# Shaping a minibinder against ribose-5-phosphate isomerase

The target is ribose-5-phosphate isomerase from Bacillota.

Target sequence: MEVSLLKIALGADHGGYELKNEIRAHLEEQGIEILDFGTNTKDSVDYPRYGFYVGDAVTKGKADLGIVVCGTGLGISIAANKVPGVRAAVCTETYSARMAREHNNANILALGGRVTGLGLALDIVDMFVKTPFAGGRHACRVDLIDAIEKGETL

Starting binder: NEEDLLSPRKRRMLRFFEQTVNRVIRQIREVAKKKGLSKGEVEKLKEKQAKKLQRFAKFLLKGLDEDEEGNKALERLFQRLIARLFQ

Here is the predicted structure of the unmutated complex.
């Protein structure tokens, strides 16, 4: 058992690993513990594995939030969203990052390493990490998302 | 009183930080018991975590808005929460 303020799981394919590494360094400077699943090289890898690794870590409580990166963010978010309990959101600007947390209780941020430049990516990350879920009526709507996932009739 | 100066968003940030501090306090107690840490070792662990919490507080406070009164209130409340480690 270790003492940690906040744990964030990271994962990326070869199209996203450089941005992932910049995000890791940035968050570690803030006192945030990182669980980094790779990849860490330019060698081609299968992005769904990294969506799974991060999704699994978050839903098992090994990390509080996750951040996944591929070329566009789309594929890795789709894969992560197949893990029960994951709510992954692709964000391309800070307002969406805030709303994903505040209203949707998204637990994984997805970014595209070929889409979003470093400065904006770090602003999006900061907004996502800083914003707590608002609860209240939003919790009821998140419960409906969970019901859909379980195959319940709405 | 100082919470009255906070916007709803800043109140949620305060609660988030409080939950973080409370979790850190619980984890320190659990680690100390499991590893049989001395009082001196516990104090060093508390100091290490306080530094991390200060960095995290600074991160949360960065770039909020132009409500100086509310921002200063939130900062003071964060410092009071960090102080709980040493009670």
């Amino acid at each position: 058992m270790e003492v940690s303020l906040l744990k964030i799981a990271l994962g990326a394919d070869h199209g996203g690993y450089e941005l992932k590494n910049e995000i890791r360094a940035h968050l570690e400077e803030q006192g945030i513990e990182i669980l980094d699943f790779g990849t860490n090289t330019k060698d081609s890898v299968d992005y769904p594995r990294y969506g799974f690794y991060v999704g699994d870590a978050v839903t098992k409580g090994k990390a509080d939030l996750g951040i996944v990166v591929c070329g566009t963010g789309l594929g890795i978010s789709i894969a992560a969203n197949k893990v029960p309990g994951v709510r992954a959101a692709v964000c391309t600007e800070t307002y969406s990052a805030r709303m994903a947390r505040e209203h949707n209780n998204a637990n994984i941020l997805a970014l595209g390493g070929r889409v979003t430049g470093l400065g904006l990516a770090l602003d999006i990350v900061d907004m996502f990490v800083k914003t707590p879920f608002a609860g209240g009526r939003h919790a009821c709507r998140v419960d409906l998302i969970d019901a859909i996932e379980k195959g319940e009739t709405l | 009183n100082e919470e009255d100066l906070l916007s709803p968003r800043k109140r949620r940030m305060l609660r988030f930080f409080e939950q973080t501090v409370n979790r850190v306090i619980r984890q320190i107690r659990e680690v100390a018991k499991k590893k049989g840490l001395s009082k001196g070792e516990v104090e060093k662990l508390k100091e290490k975590q306080a530094k991390k919490l200060q960095r995290f507080a600074k991160f949360l406070l960065k770039g909020l808005d132009e409500d100086e009164e509310g921002n200063k209130a939130l900062e003071r409340l964060f410092q009071r929460l960090i102080a709980r480690l040493f009670q």

All structures and binding outcomes here are computational predictions, and none has been measured.

## Along the binder's first and second helices

The first step puts alanine in place of Phe16 and tyrosine in place of Arg23, both in the binder's first helix. The result is expected to be a weaker binder, so the starting design remains the incumbent, the best so far and the basis for the next step. Alanine gives up most of the ring's contact with target Pro132. Tyrosine loses arginine's salt bridge to target Asp64 and its hydrogen bond to the backbone of target Leu5. Either mutation could be responsible.

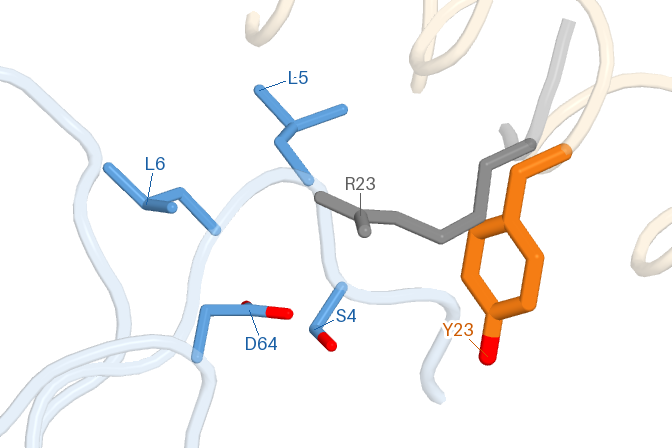
Tyrosine (orange) in place of Arg23 (gray), with target Ser4, Leu5, Leu6 and Asp64 in blue. In every panel, a dashed line is a polar contact in that particular model; the text counts only contacts that most of the models share.

Lysine in place of Met13, in the same helix, leaves predicted binding about level and is not kept. It sits more closely against target Pro132, and binder Arg9 gains a salt bridge to target Glu102. However, the new positive charge lies near target Lys130, and repulsion may offset those gains.

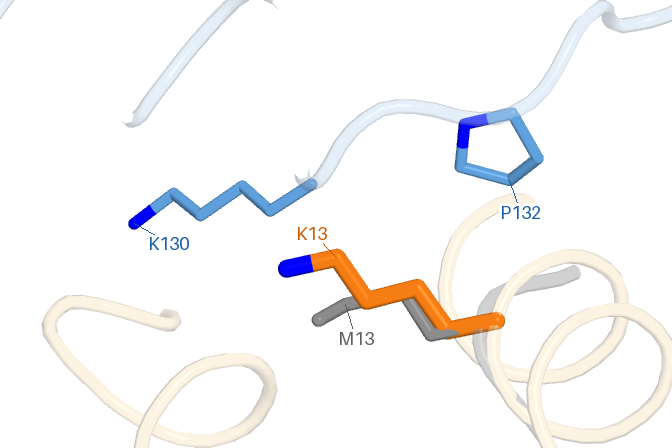
Lysine in place of Met13, with target Lys130 and Pro132.

In the second helix, serine in place of Leu45 with phenylalanine in place of Leu53 underperforms in silico. Position 45 trades a glancing contact with target Val3 for one with Met1, while position 53 still rests on target Leu5. Hydrogen bonds rearrange elsewhere, but the contacts offer no clear cause.

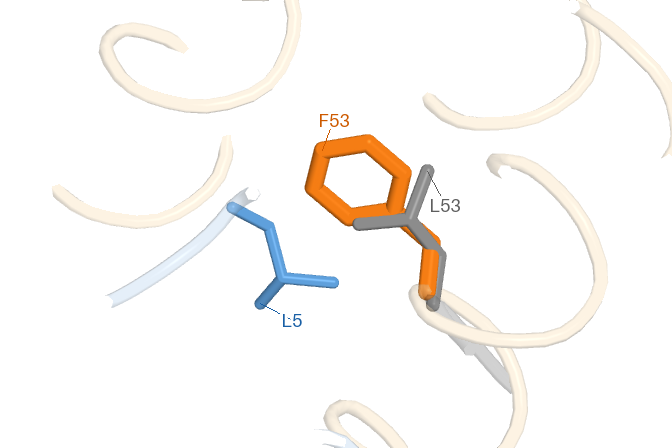
Phenylalanine in place of Leu53, with target Leu5.

Valine in place of Gln27, together with glutamine in place of Phe59, is predicted to diminish binding sharply. No reliable bound arrangement emerges, so only the old contacts can guide us. Binder Gln27 lies against target Val3 and hydrogen-bonds to the backbone of Ser4, while the Phe59 ring nestles among target Gln30, Asp126, Val129 and Lys130. The pair may remove an anchor from each helix.

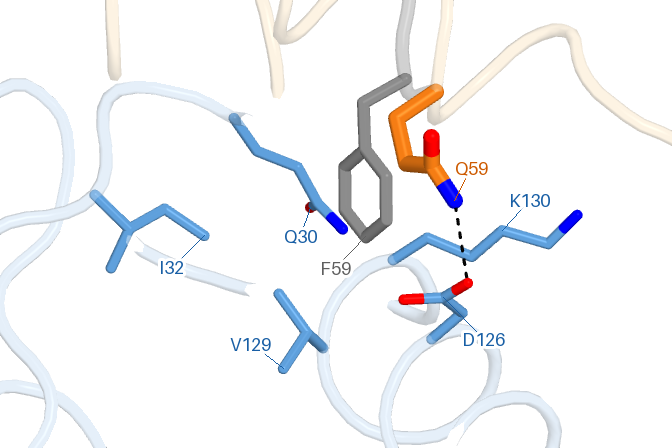
Glutamine in place of Phe59, with target Gln30, Asp126, Val129 and Lys130.

With tryptophan in place of Arg9 and valine in place of Phe56, the design is expected to be a much weaker binder, and its placement is again uncertain. In the incumbent, Arg9 only skims the target, whereas Phe56 covers the hydrophobic target residues Leu5, Leu6 and Ile32. Losing that ring is a plausible cause, though the bulky tryptophan may contribute.

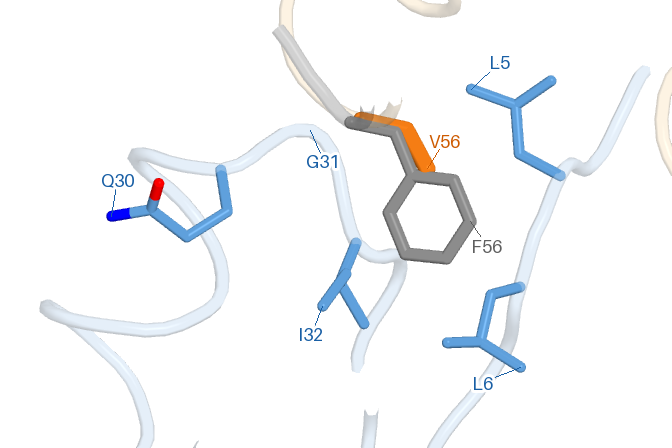
Valine in place of Phe56, with target Leu5, Leu6 and Ile32.

## Around target Lys130 and the adjoining loop

Arginine in place of Lys62, in the loop after the binder's second helix, makes little predicted difference and is set aside. The backbone hydrogen bond to target Lys130 persists, and arginine adds a bond to target Gln30. An extra hydrogen bond need not help, since polar groups give up bonds to water to form it.

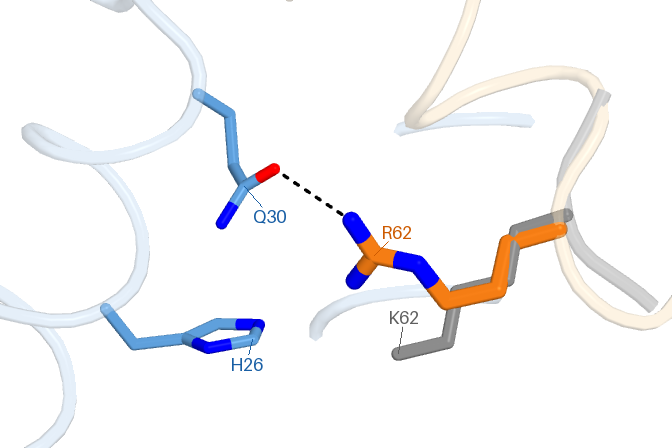
Arginine in place of Lys62, with target His26 and Gln30.

Tyrosine in place of Arg12 and leucine in place of Glu30, both in the first helix, are together predicted to diminish binding. Tyrosine still meets target Ala134 but, being uncharged, cannot keep the salt bridge to target Glu102. Leucine loses glutamate's contact with target Met1. This step cannot separate the two losses.

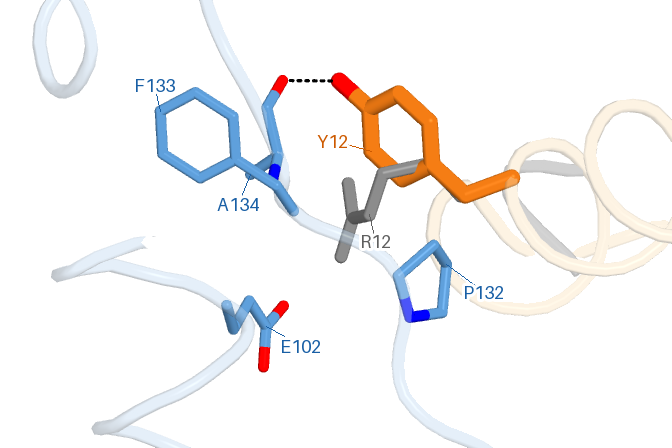
Tyrosine in place of Arg12, with target Glu102 and Ala134.

Valine in place of Leu60, late in the second helix, roughly matches the incumbent in silico and is not adopted. Leucine lies against target Lys130, which the shorter valine only grazes, so close side-chain contact there seems dispensable.

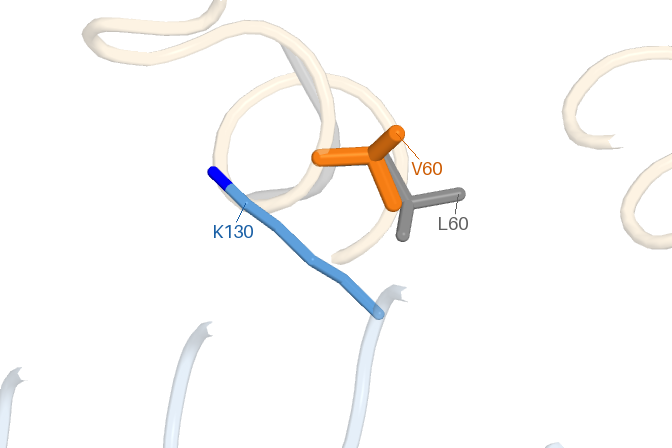
Valine in place of Leu60, with target Lys130.

Isoleucine in place of Leu60 is predicted to boost binding, and this design becomes the incumbent. Like valine, isoleucine only brushes target Lys130, so the contacts do not explain the gain. It combines leucine's size with valine's branching near the backbone, a shape that may fit this part of the binder better.

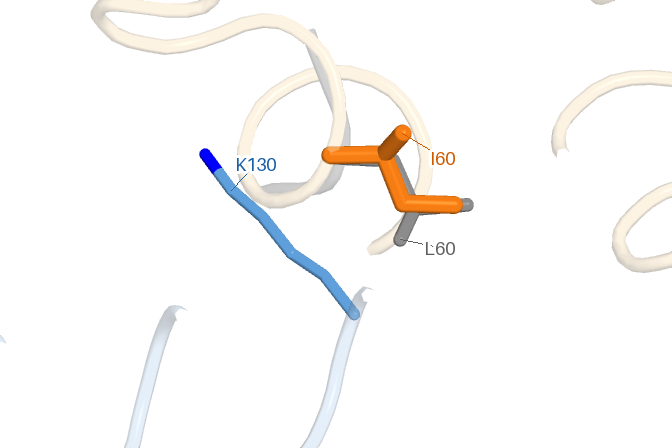
Isoleucine in place of Leu60, with target Lys130.

With Ile60 carried forward, lysine in place of Met13 plus arginine in place of Lys62 brings no clear predicted change, and neither is retained. Methionine's light contacts with target Lys130 and Pro132 give way to a hydrogen bond to the Lys130 backbone. Position 62 keeps its backbone bond to that residue and binder Phe59 gains one, without evident benefit.

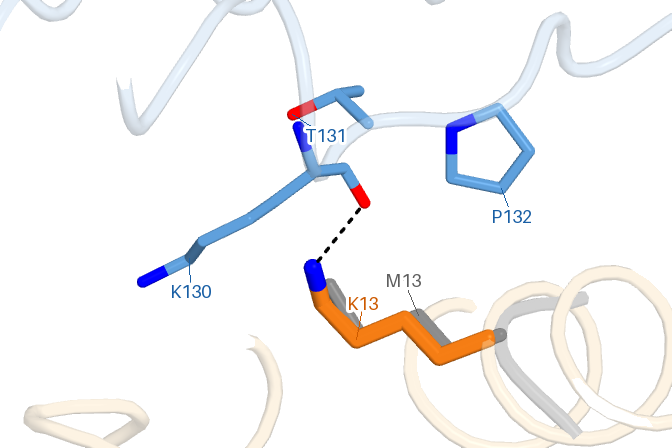
Lysine in place of Met13, with target Lys130, Thr131 and Pro132.

Tryptophan in place of Phe16, paired with arginine in place of Lys62, performs on a par with the incumbent in silico. The larger ring reaches target Lys130 as well as Pro132, and arginine again bonds to target Gln30. Both mutations appear tolerated, but the incumbent stands.

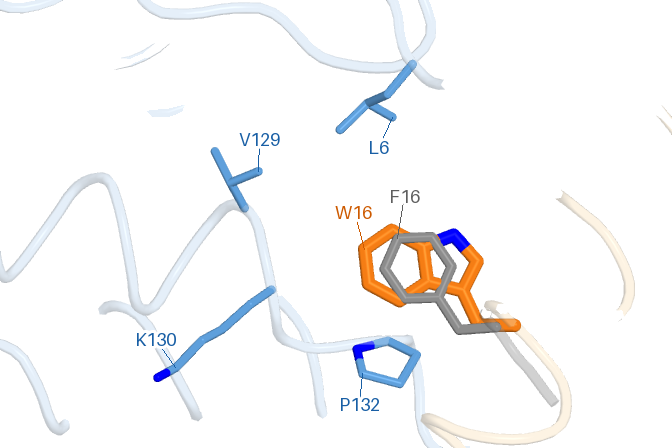
Tryptophan in place of Phe16, with target Lys130 and Pro132.

Aspartate in place of Lys62 leaves expected binding essentially unchanged and is dropped. The hydrogen bond to target Lys130 survives the charge reversal, as it comes from the binder's backbone.

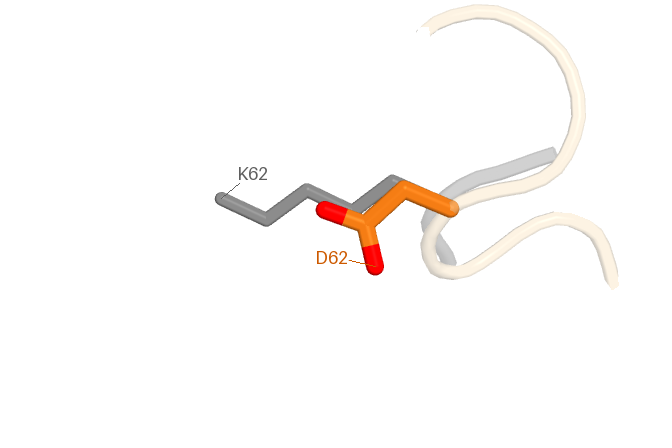
Aspartate in place of Lys62, with no target residue near enough to draw.

The next step, valine in place of Glu3 with tryptophan in place of Phe16, is also neutral in silico and is not kept. Binder position 3, in a loop, makes no lasting target contact with either side chain. Tryptophan now lies on target Leu6 and Lys130 instead of Pro132, suggesting that a large ring can settle here in more than one way.

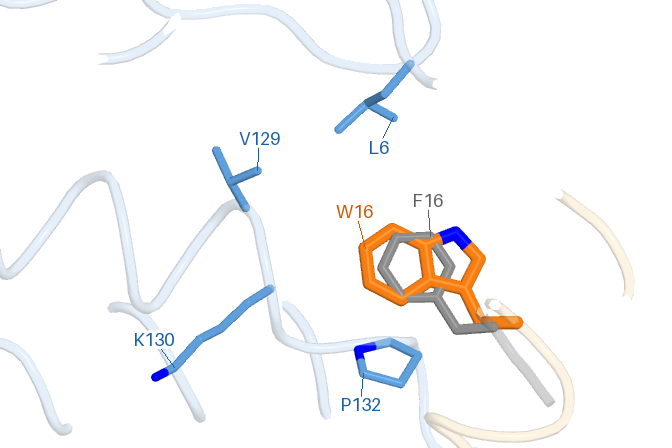
Tryptophan in place of Phe16, with target Leu6, Val129, Lys130 and Pro132.

Glutamate in place of Lys62 is expected to bind about as well as the incumbent, which stays. The backbone bond to target Lys130 is preserved once more. With both positive and negative residues accepted, this side chain appears to matter little.

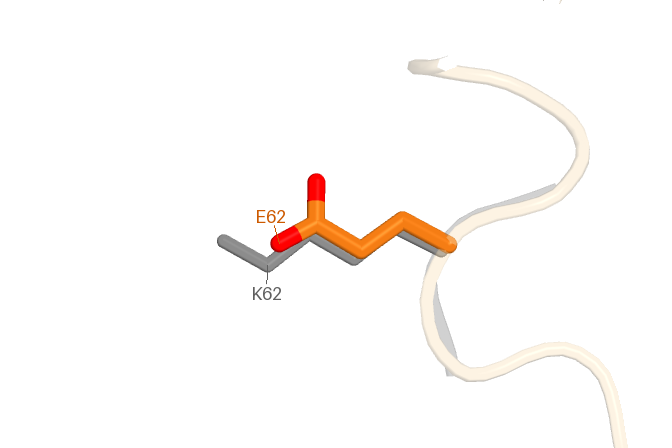
Glutamate in place of Lys62, with no target residue within drawing range.

Glutamine in place of Ile60 underperforms heavily in silico. It makes fuller contact with target Lys130 than isoleucine does, and binder Arg9 no longer sits near the like-charged target Arg98, but binder Phe16 loses its hold on target Pro132. Since leucine, valine and isoleucine are all accommodated, a polar side chain here may disturb how the binder's helices sit.

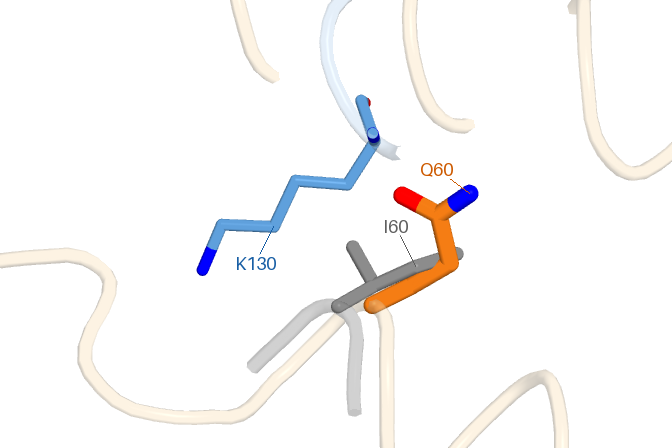
Glutamine in place of Ile60, with target Lys130.

## The first helix, from the target's N-terminus to Pro132

Isoleucine in place of Thr20, combined with glutamate in place of Lys34, is expected to give a much stronger binder, and both mutations enter the incumbent. Position 20 rests on target Leu5 before and after, but isoleucine offers that leucine a wholly nonpolar partner. Position 34 still only grazes target Met1, though a negative charge might suit the nearby amino terminus. Binder Leu45 also closes onto target Val3. Neither mutation is tested alone, so the credit belongs to the pair.

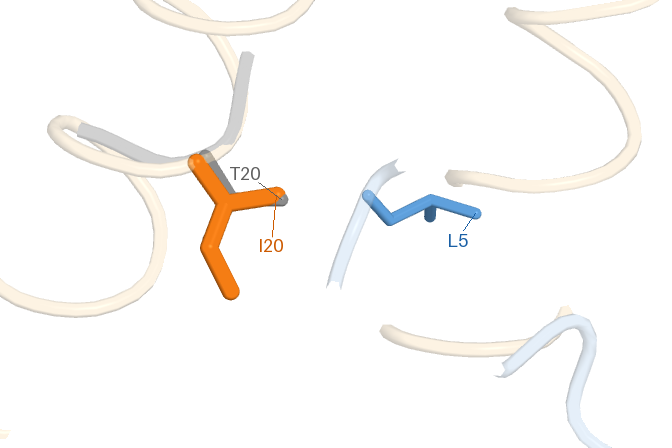
Isoleucine in place of Thr20, with target Leu5.

Against this new incumbent, asparagine in place of Phe16 with tryptophan in place of Val31 is predicted to diminish binding. Phenylalanine spans target Lys130 and Pro132, while the small, polar asparagine scarcely reaches Pro132. Tryptophan keeps valine's contact with target Met1, yet binder Val24 and Leu45 lose target Val3, and binder Arg9 loses its salt bridge to target Glu102. Either mutation could cause this wider loosening.

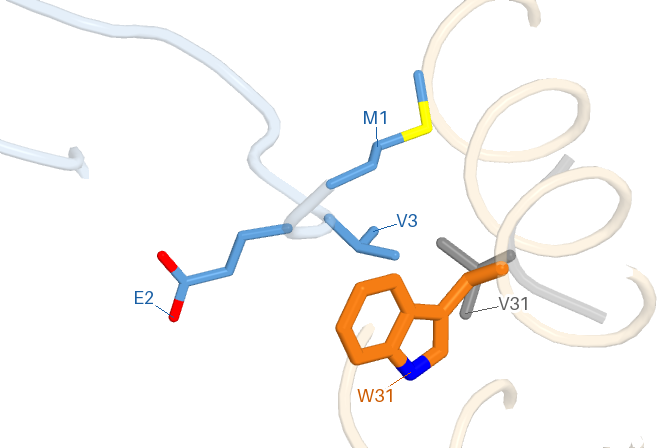
Tryptophan in place of Val31, with target Met1, Glu2 and Val3.

Isoleucine in place of Phe16, made alone, is expected to yield a far weaker binder. The ring's contacts with target Lys130 and Pro132 shrink to a light touch on Pro132. Binder Arg12 gains contact with that proline and binder Phe59 adds a backbone bond to target Lys130, but these do not compensate. Hydrophobicity alone seems insufficient at position 16, which fits the general tendency of aromatic faces to stack on proline.

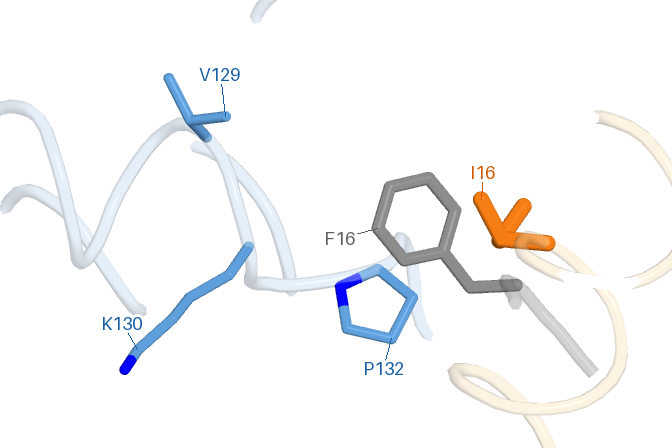
Isoleucine in place of Phe16, with target Val129, Lys130 and Pro132.

## The whole interface

The best design overall carries isoleucine in place of Thr20, glutamate in place of Lys34 and isoleucine in place of Leu60. It far outperforms the starting design in silico, and its interface is predicted with confidence.

Final binder: NEEDLLSPRKRRMLRFFEQIVNRVIRQIREVAKEKGLSKGEVEKLKEKQAKKLQRFAKFILKGLDEDEEGNKALERLFQRLIARLFQ

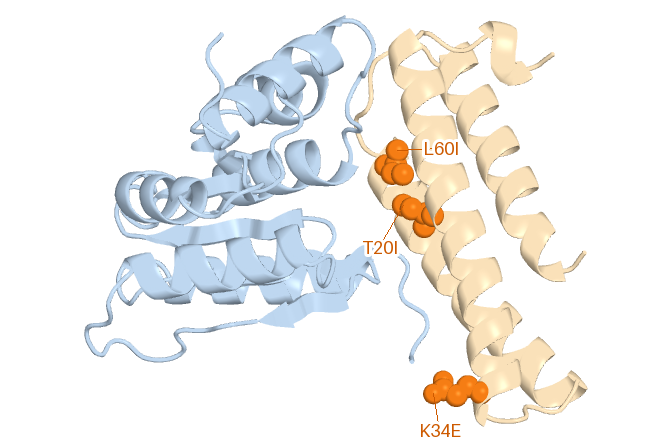
The final complex, with the target pale blue, the binder pale orange and the mutated side chains of Ile20, Glu34 and Ile60 as orange spheres.

The predictions favor a largely nonpolar surface around the target's N-terminal segment. Binder Ile20, Val24, Ile28, Leu45 and Leu53 meet target Val3 and Leu5, with Ile20 supported only in combination with Glu34. They also favor an aromatic ring at binder position 16 and a branched hydrophobic residue at 60, with isoleucine the best of those tried.

Paired mutations suggest, less firmly, keeping the binder's Phe56 and Phe59 rings, the hydrogen-bonding Gln27, and Arg12 and Arg23 for their salt bridges to target Glu102 and Asp64. Binder position 62 works through its backbone and accepts either charge. The predictions argue against a smaller, nonaromatic residue at 16, a polar one such as glutamine at 60, and assuming that an added hydrogen bond will strengthen binding.